# Substitutions in an antibody Fv against a Rhizobium/Agrobacterium aldolase

The target was an aldolase from the Rhizobium/Agrobacterium group, or possibly one domain of it.

Target sequence: MYALRERGRALEDKFAYDQSFQFRAEARRNKLMGLWAASLLGVADADGYVQDLVSFTLDDKTLHDIATKLRHDFDAAGIAVTDEQLQAKMHDLLIEVVKEMQTA

Starting Fv, numbered sequentially along each chain: VH: QVQLVQSGAEVKKPGASVKVSCKASGYLSPIDFINWMRQAPGQGLEWMGWIDPSIGLTTYADKFQGRVTFTLDTSISTAYMELSRLRSDDTAVYYCARAHYSGKNPYSLIKIWGQGTLVTVSS VL: DVVMTQSPLSLPVTLGQPASISCRSSQSLVDRYGKNNLHWYLQKPGQSPQLLIYLVSNRASGVPDRFSGSGSGTDFTLKISRVEAEDVGVYYCMQLLYSPYTFGQGTKLEIK

Folding the sequences together gives this model.
């Protein structure tokens, strides 16, 4: 009985950890996207831009919403980044964040 | 700490091409662009463009468009600048430099510079 | 292109005396958050440029407090309160707001 309960708790802890890991990875990825974009846009207050971007995503709640805001900002500034390049950057940054989080 | 180590000096004839390497050691953040600058003897600094270290997105200053190519070999953390159809006025020290983004410095600044590579173009 | 104009281009200074370098941009360097994207570099003889001051007035790590920067919009100033022998070199202002990024012509500081 104790052994079965311990296994059940371990599985619940792993599931919660996995969801927490994914959430933290995506949040860190979105922060890096904002910093990268601020550099392209010539925004010296990168933290301010990141905060605006995060606030936008919290109101609208999707990855499409972050890409949509970045597309608008790039177009308004005349920055030539295609939708394919934007999606590739989002993917590459997520891979890098996951690698960093899994290694010390 | 990231360090940038560039290839050695080169002597070229007019019309040739040169390829300068810039090897990064240590951690290179995927958001820190590699910039290229040059400095003719006794002259000021001139920005040539940058390359994105992860997806290879490039920007070239108009003056160099069509003659310069930036490339990246991520497997050995090395960026390259190739300048073609060299002229005598391309004689300069060429620098790579990266923006440095850290938890203590929230700004994308051009901070870490390679040691420079002298390219001499002469008959 | 944003033109960056420095003055003076040659600055002979007596050791221990103050020095001042002006940098003017052809258009405002204020970004949409009110920050001026203007930076100062020092290139000592035979060396690569090194970051001295960022965002007008912030000293880079290891830069002595005798260096200070000020200004906004199109007019910026670098000051050295007491020039030391190690301050010899060429000073550049640089803007990072508009592509292509541009430097001033440089100000050569010499001890007379």

All structures, and all verdicts on whether binding rose, fell or held, came from computation rather than measurement.

Mutant 1. Heavy-chain Leu57→Phe changed a CDR-H2 residue that only grazed target Trp36, Ala80, Val81 and Gln85. Upon this substitution, the complex was predicted to form far less readily than with the starting Fv, which remained the incumbent. The mutant could not be placed reliably on the target. Light as the leucine's contacts were, the space around it may have been too tight for a rigid aromatic ring.

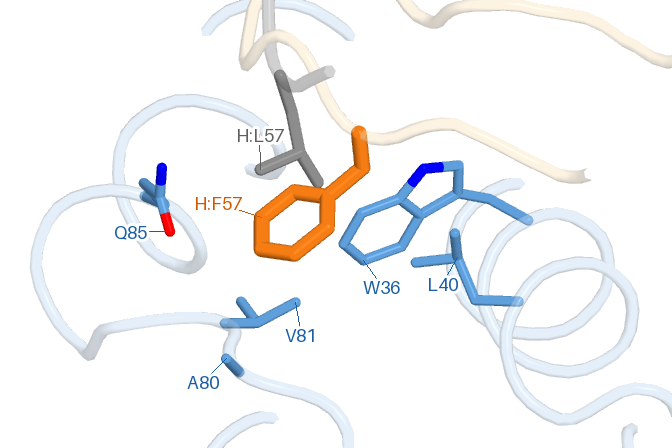
Heavy-chain Leu57→Phe, with the old side chain in gray, the new one in orange, and target Trp36, Leu40, Ala80, Val81 and Gln85 in blue. In every panel, a dashed line is a polar contact in that particular model; the text counts only contacts that most of the models share.

Mutant 2. Heavy-chain Ser54→Tyr was paired with light-chain Asp31→Leu. The serine had hydrogen-bonded to target Lys89, and the aspartate to the backbone of target Ala44. This mutant's affinity was estimated to be far lower than the incumbent's. No dependable model of the complex emerged. Replacing small hydrogen-bonding groups with bulkier ones plausibly cost polar contacts on both chains, but the blame could not be apportioned.

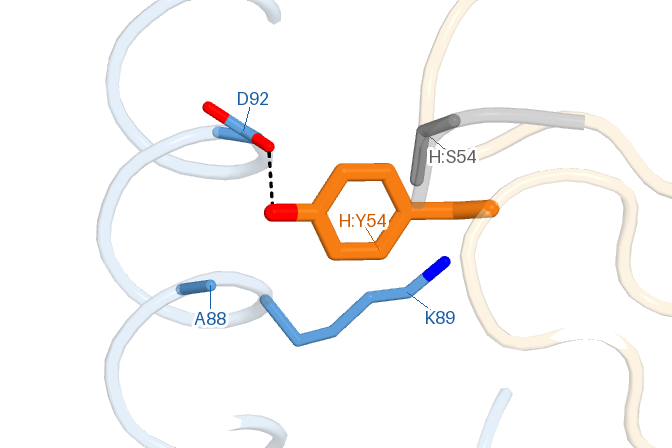
Heavy-chain Ser54→Tyr beside target Ala88, Lys89 and Asp92.

Mutant 3. Heavy-chain Tyr101→Val and light-chain Leu97→Arg altered both CDR3 loops, where the tyrosine had rested on target Leu35 and the leucine on target Gly42. Carrying the pair, the Fv was severely impaired in predicted binding relative to the incumbent. Its position on the target was uncertain. Valine may have fallen short of Leu35, or a long, charged arginine may have fitted poorly against the glycine.

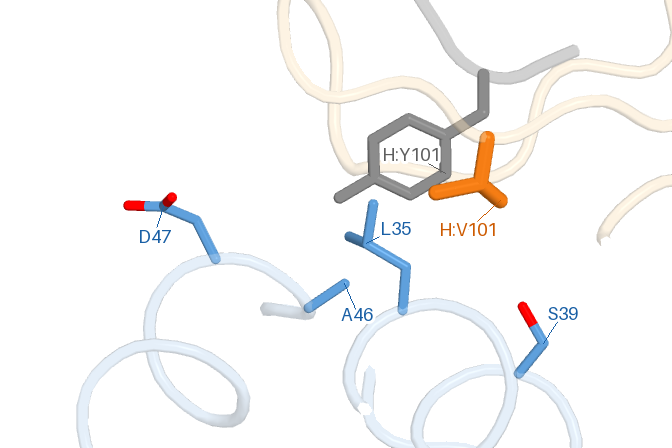
Heavy-chain Tyr101→Val with target Leu35, Ser39, Ala46 and Asp47.

Mutant 4. Light-chain Tyr33→Arg came with light-chain Leu97→Ile. The tyrosine, in CDR-L1, had lain across target Val43, Asp45, Gly48, Tyr49 and Asp52 and hydrogen-bonded to the last of these; the leucine had met target Gly42. Introducing both was predicted to lower binding sharply, and the modelling gave no trustworthy arrangement. Arginine might seem suited to the nearby aspartates, but it probably could not replace the ring's broad packing. A cost from the branched isoleucine was also possible.

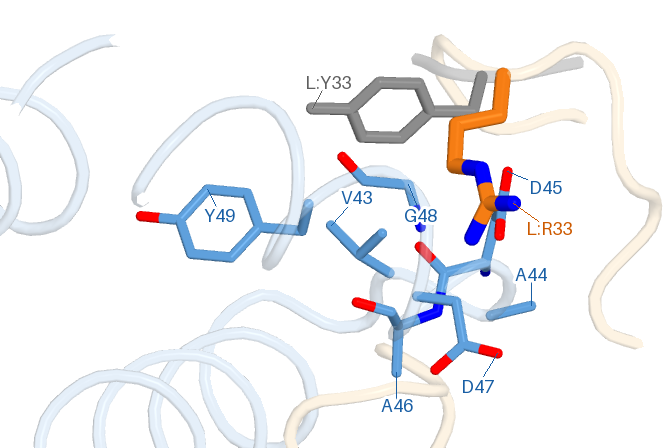
Light-chain Tyr33→Arg, superposed on the incumbent's pose, along target residues Val43 to Tyr49.

Mutant 5. Light-chain Arg32→Phe and Tyr33→His changed neighbours in CDR-L1. The arginine had leaned on target Tyr49 and formed a salt bridge with target Asp73, while lying near the like charge of target Lys69. The tyrosine had covered the patch around target Gly48. With these substitutions, the complex was expected to form much less readily than the incumbent's, and no clear binding mode was found. Phenylalanine could not keep a salt bridge, and histidine offered a smaller, more polar ring; either might have mattered.

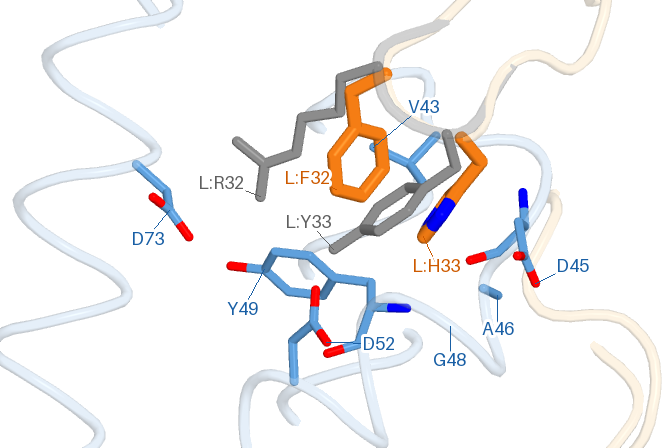
Light-chain Arg32→Phe and Tyr33→His, superposed on the incumbent's pose, near target Val43, Tyr49, Asp52 and Asp73.

Mutant 6. Heavy-chain Ile55→Tyr was combined with light-chain Arg32→Trp. The isoleucine had sat against Gln85, Ala88 and Lys89 on a target helix, and the arginine had paired with target Asp73. The mutant's estimated affinity fell far below the incumbent's. Its contacts could not be assigned with confidence. Large aromatics may have crowded either site, and the arginine's charge was gone as well.

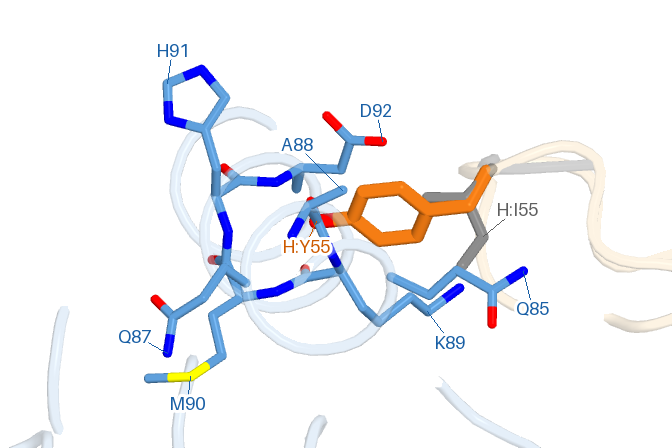
Heavy-chain Ile55→Tyr, superposed on the incumbent's pose, beside target Gln85, Ala88, Lys89 and Asp92.

Mutant 7. Heavy-chain Ile31→Trp and Tyr107→Met were made together. The isoleucine, in CDR-H1, had nestled among target Leu32, Leu35, Trp36 and Leu93, while the tyrosine had touched target Ala44. Bearing both, the Fv was greatly impaired in computed binding compared with the incumbent and had no well-defined seat on the target. Tryptophan probably overfilled a hydrophobic site that isoleucine already fitted, although the methionine's share was unknown.

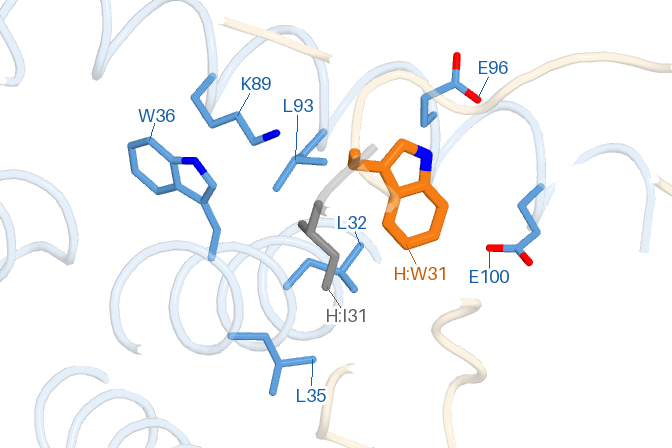
Heavy-chain Ile31→Trp among target Leu32, Leu35, Trp36 and Leu93.

Mutant 8. Heavy-chain Gly103→Glu put a side chain on a CDR-H3 position that had no persistent contact with the target. Introducing it was predicted to raise binding greatly, and this mutant became the incumbent. The glutamate made no lasting contact either, so direct interactions did not explain the gain. Replacing a flexible glycine may have steadied the loop, but that was conjecture.

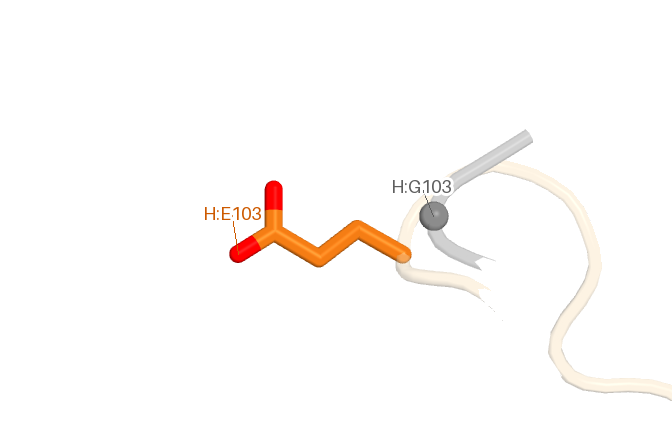
Heavy-chain Gly103→Glu, with no target residue near enough to be drawn.

Mutant 9. Heavy-chain Tyr27→Leu replaced a residue that, in the new incumbent, hydrogen-bonded to target Glu96. Upon this substitution, the modelled complex formed far less readily. The leucine had no consistent contact with the target. Its side chain could not donate a hydrogen bond, which may have contributed, though the tyrosine ring might equally have mattered for supporting the shape of CDR-H1.

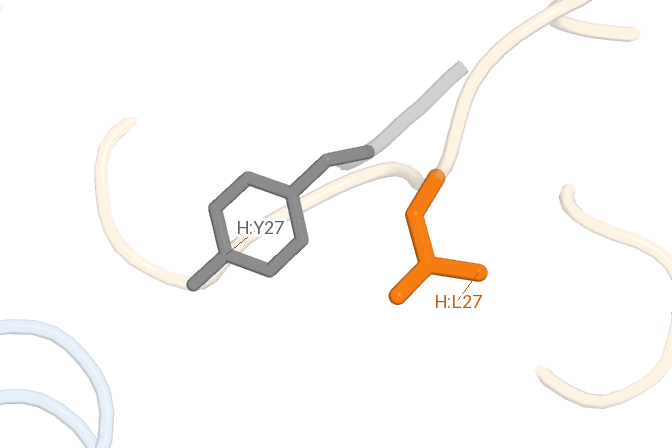
Heavy-chain Tyr27→Leu, with the incumbent superposed on the mutant's pose and no target residue near enough to be drawn.

Mutant 10. Light-chain Asn37→Tyr changed a residue that hydrogen-bonded to the backbone of target Gly42 and lay against target Ala44. The mutant's affinity was estimated to be much lower than the incumbent's, and no reliable complex was obtained. A short amide suited this close approach to the target's loop. Tyrosine was probably too long to make the same bond and may have held the loop away.

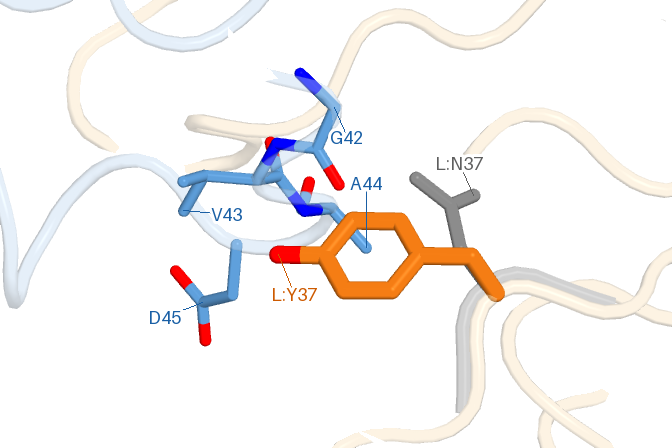
Light-chain Asn37→Tyr, superposed on the incumbent's pose, against target Gly42, Val43, Ala44 and Asp45.

Mutant 11. Light-chain Leu97→Ser shortened the CDR-L3 side chain that rested on target Gly42. Carrying it, the Fv was improved in predicted binding and took over as the incumbent, with heavy-chain Glu103 retained. The serine only brushed target Leu41 and Gly42, and heavy-chain Pro106 lost its packing against target Asp47. Added contact was therefore an unlikely explanation; a small residue may have let the target's loop settle more comfortably. That would fit the arginine and isoleucine mutants at this position, though neither substitution was tested alone.

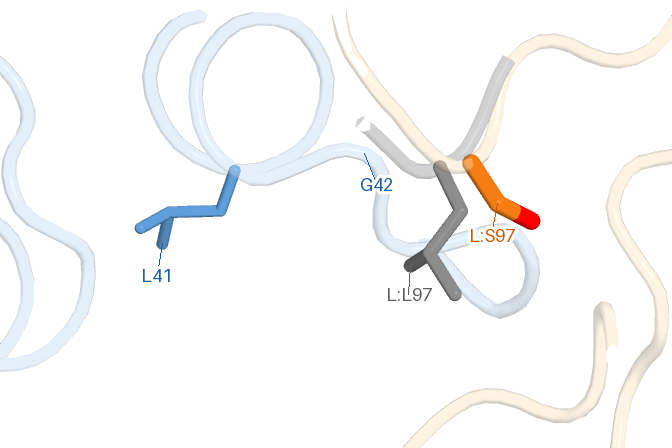
Light-chain Leu97→Ser next to target Leu41 and Gly42.

Mutant 12. Light-chain Arg32→Lys kept the charge of a residue that by now made only glancing contact with target Leu41, Val43, Tyr49 and Asp73. Introducing lysine was predicted to leave binding essentially intact, and the incumbent was kept. The lysine just reached target Asp52. Neither side chain was firmly engaged, which suggested that the original salt bridge to target Asp73 was dispensable in this background.

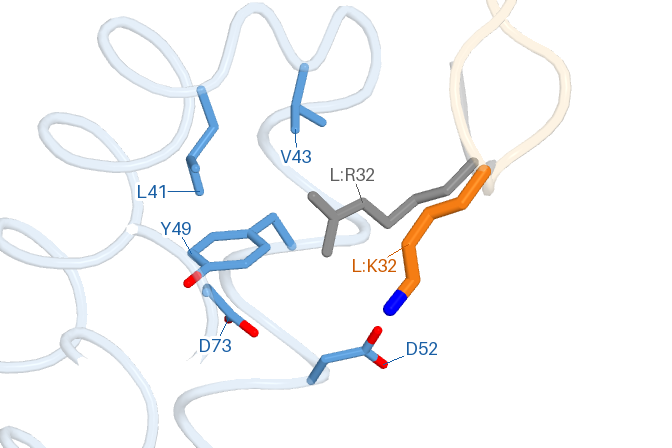
Light-chain Arg32→Lys with target Leu41, Val43, Tyr49, Asp52 and Asp73.

Mutant 13. Heavy-chain Tyr107→Phe removed the hydroxyl from a ring that skimmed target Ala44, Ala46 and Asp47. After this substitution, the complex was computed to form about as readily as before, so the incumbent stood. The phenylalanine held no stable contact. Elsewhere, heavy-chain Tyr27 gained a hydrogen bond to target Glu100, and heavy-chain Tyr101 came away from target Leu32. The hydroxyl apparently contributed little.

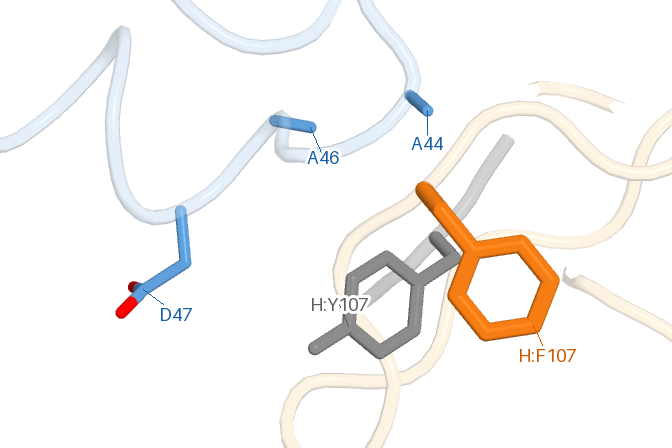
Heavy-chain Tyr107→Phe near target Ala44, Ala46 and Asp47.

Mutant 14. Light-chain Asp31→Asn neutralized a residue that lay against target Val43 and Ala44 and hydrogen-bonded to the backbone of target Ala44 and Asp45. The estimated affinity was far lower than the incumbent's, and the mutant could not be positioned with any certainty. Since the two side chains are nearly the same size, the carboxylate itself seemed important, probably because both of its oxygens can accept hydrogen bonds from backbone amides. Leucine at this position in mutant 2 had also lacked that ability.

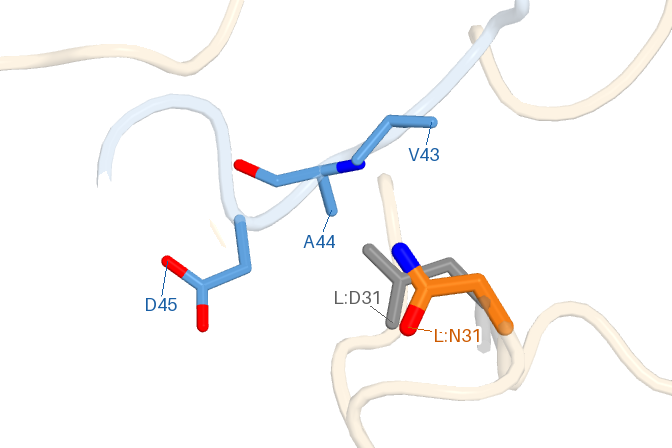
Light-chain Asp31→Asn, superposed on the incumbent's pose, beside target Val43, Ala44 and Asp45.

Mutant 15. Heavy-chain Ile55→Trp enlarged the residue seated on target Gln85, Ala88 and Lys89. With tryptophan there, the Fv was heavily impaired in predicted binding relative to the incumbent. The indole packed against Ala88 alone. Heavy-chain Tyr101 also left target Leu32, although that had happened without evident cost in mutant 13. This helical surface seemed to prefer a compact aliphatic group to a broad ring, consistent with the tyrosine in mutant 6.

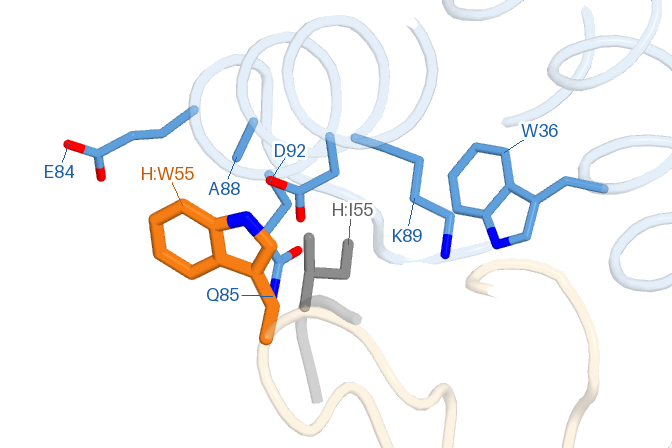
Heavy-chain Ile55→Trp with target Trp36, Gln85, Ala88 and Lys89.

Mutant 16. Heavy-chain Asp52→Trp replaced a CDR-H2 residue that hydrogen-bonded to target Trp36 and formed a salt bridge with target Lys89. Introducing it was expected to lower binding steeply from the incumbent's level. The modelling settled on no convincing complex. The small carboxylate had linked residues from separate helical stretches of the target, and tryptophan presumably gave up both interactions while adding bulk that did not fit.

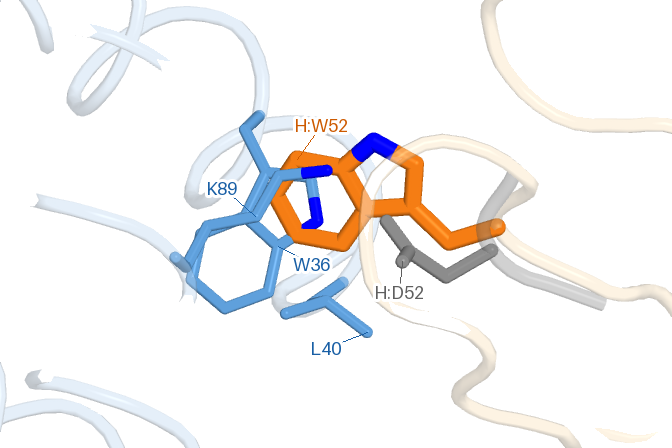
Heavy-chain Asp52→Trp, superposed on the incumbent's pose, facing target Trp36, Leu40 and Lys89.

Mutant 17. Heavy-chain Trp50→Lys accompanied heavy-chain Ser54→Met. The tryptophan had rested on target Leu40; the serine had hydrogen-bonded to target Lys89 and touched target Asp92. Upon these substitutions, the complex was predicted to form more readily, and the mutant became the incumbent. The lysine only grazed target Ser39 and Leu40, whereas the methionine lay along target Lys89, Asp92 and Leu93. Heavy-chain Leu57 gained packing against target Trp36, while heavy-chain Tyr27 and Pro30 lost contact with target Glu96, so the tyrosine's hydrogen bond appeared dispensable here. Flexible methionine may have followed the helix better than serine or the tyrosine of mutant 2, or removing the tryptophan may have let CDR-H2 settle closer. Neither substitution could be credited alone.

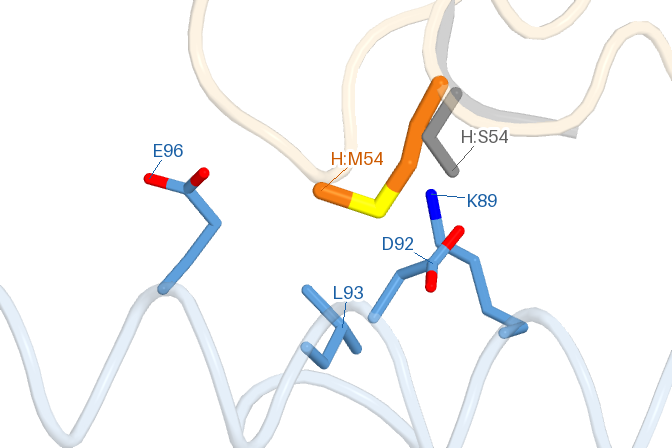
Heavy-chain Ser54→Met alongside target Lys89, Asp92, Leu93 and Glu96.

Mutant 17 was the best design overall, with predicted binding far better than that of the starting Fv and a confidently modelled interface. It carried heavy-chain Trp50→Lys, Ser54→Met and Gly103→Glu, together with light-chain Leu97→Ser.

Final sequence: VH: QVQLVQSGAEVKKPGASVKVSCKASGYLSPIDFINWMRQAPGQGLEWMGKIDPMIGLTTYADKFQGRVTFTLDTSISTAYMELSRLRSDDTAVYYCARAHYSEKNPYSLIKIWGQGTLVTVSS VL: DVVMTQSPLSLPVTLGQPASISCRSSQSLVDRYGKNNLHWYLQKPGQSPQLLIYLVSNRASGVPDRFSGSGSGTDFTLKISRVEAEDVGVYYCMQLSYSPYTFGQGTKLEIK

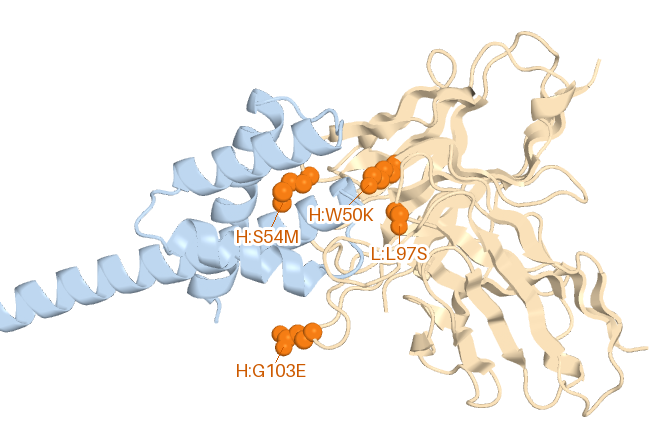
The whole final complex, with the target in pale blue, the Fv in pale orange and the side chains that differ from the start as orange spheres.

Against this target's helices, the predictions favored aliphatic packing around a charged anchor. Heavy-chain Asp52 was that anchor, engaging target Trp36 and Lys89. Heavy-chain Ile31 filled the hydrophobic site at target Leu32, Leu35, Trp36 and Leu93, and heavy-chain Met54 and Ile55 followed the helix bearing target Lys89. Heavy-chain Leu57 and Phe33, the latter never varied, covered target Trp36 and Leu40.

Along the target's loop from Gly42 to Asp45, the predictions favored short polar side chains able to bond to backbone: a carboxylate at light-chain 31 and an amide at light-chain 37. Beside them, light-chain Tyr33 supplied a broad ring and a hydrogen bond to target Asp52. Serine at light-chain 97 and glutamate at heavy-chain 103 were preferred despite little or no contact, and heavy-chain Lys50 and Met54 were supported only as a pair. Conservative substitutions were tolerated at light-chain 32 and heavy-chain 107.

The models argued against tryptophan at heavy-chain 52 or 55, phenylalanine at heavy-chain 57, tyrosine at light-chain 37, leucine at heavy-chain 27, and loss of the charge at light-chain 31. Evidence against enlarging heavy-chain Ile31 or replacing light-chain Tyr33 came only from double mutants. Every mutant that put an aromatic ring in place of a non-aromatic side chain was predicted to bind far worse.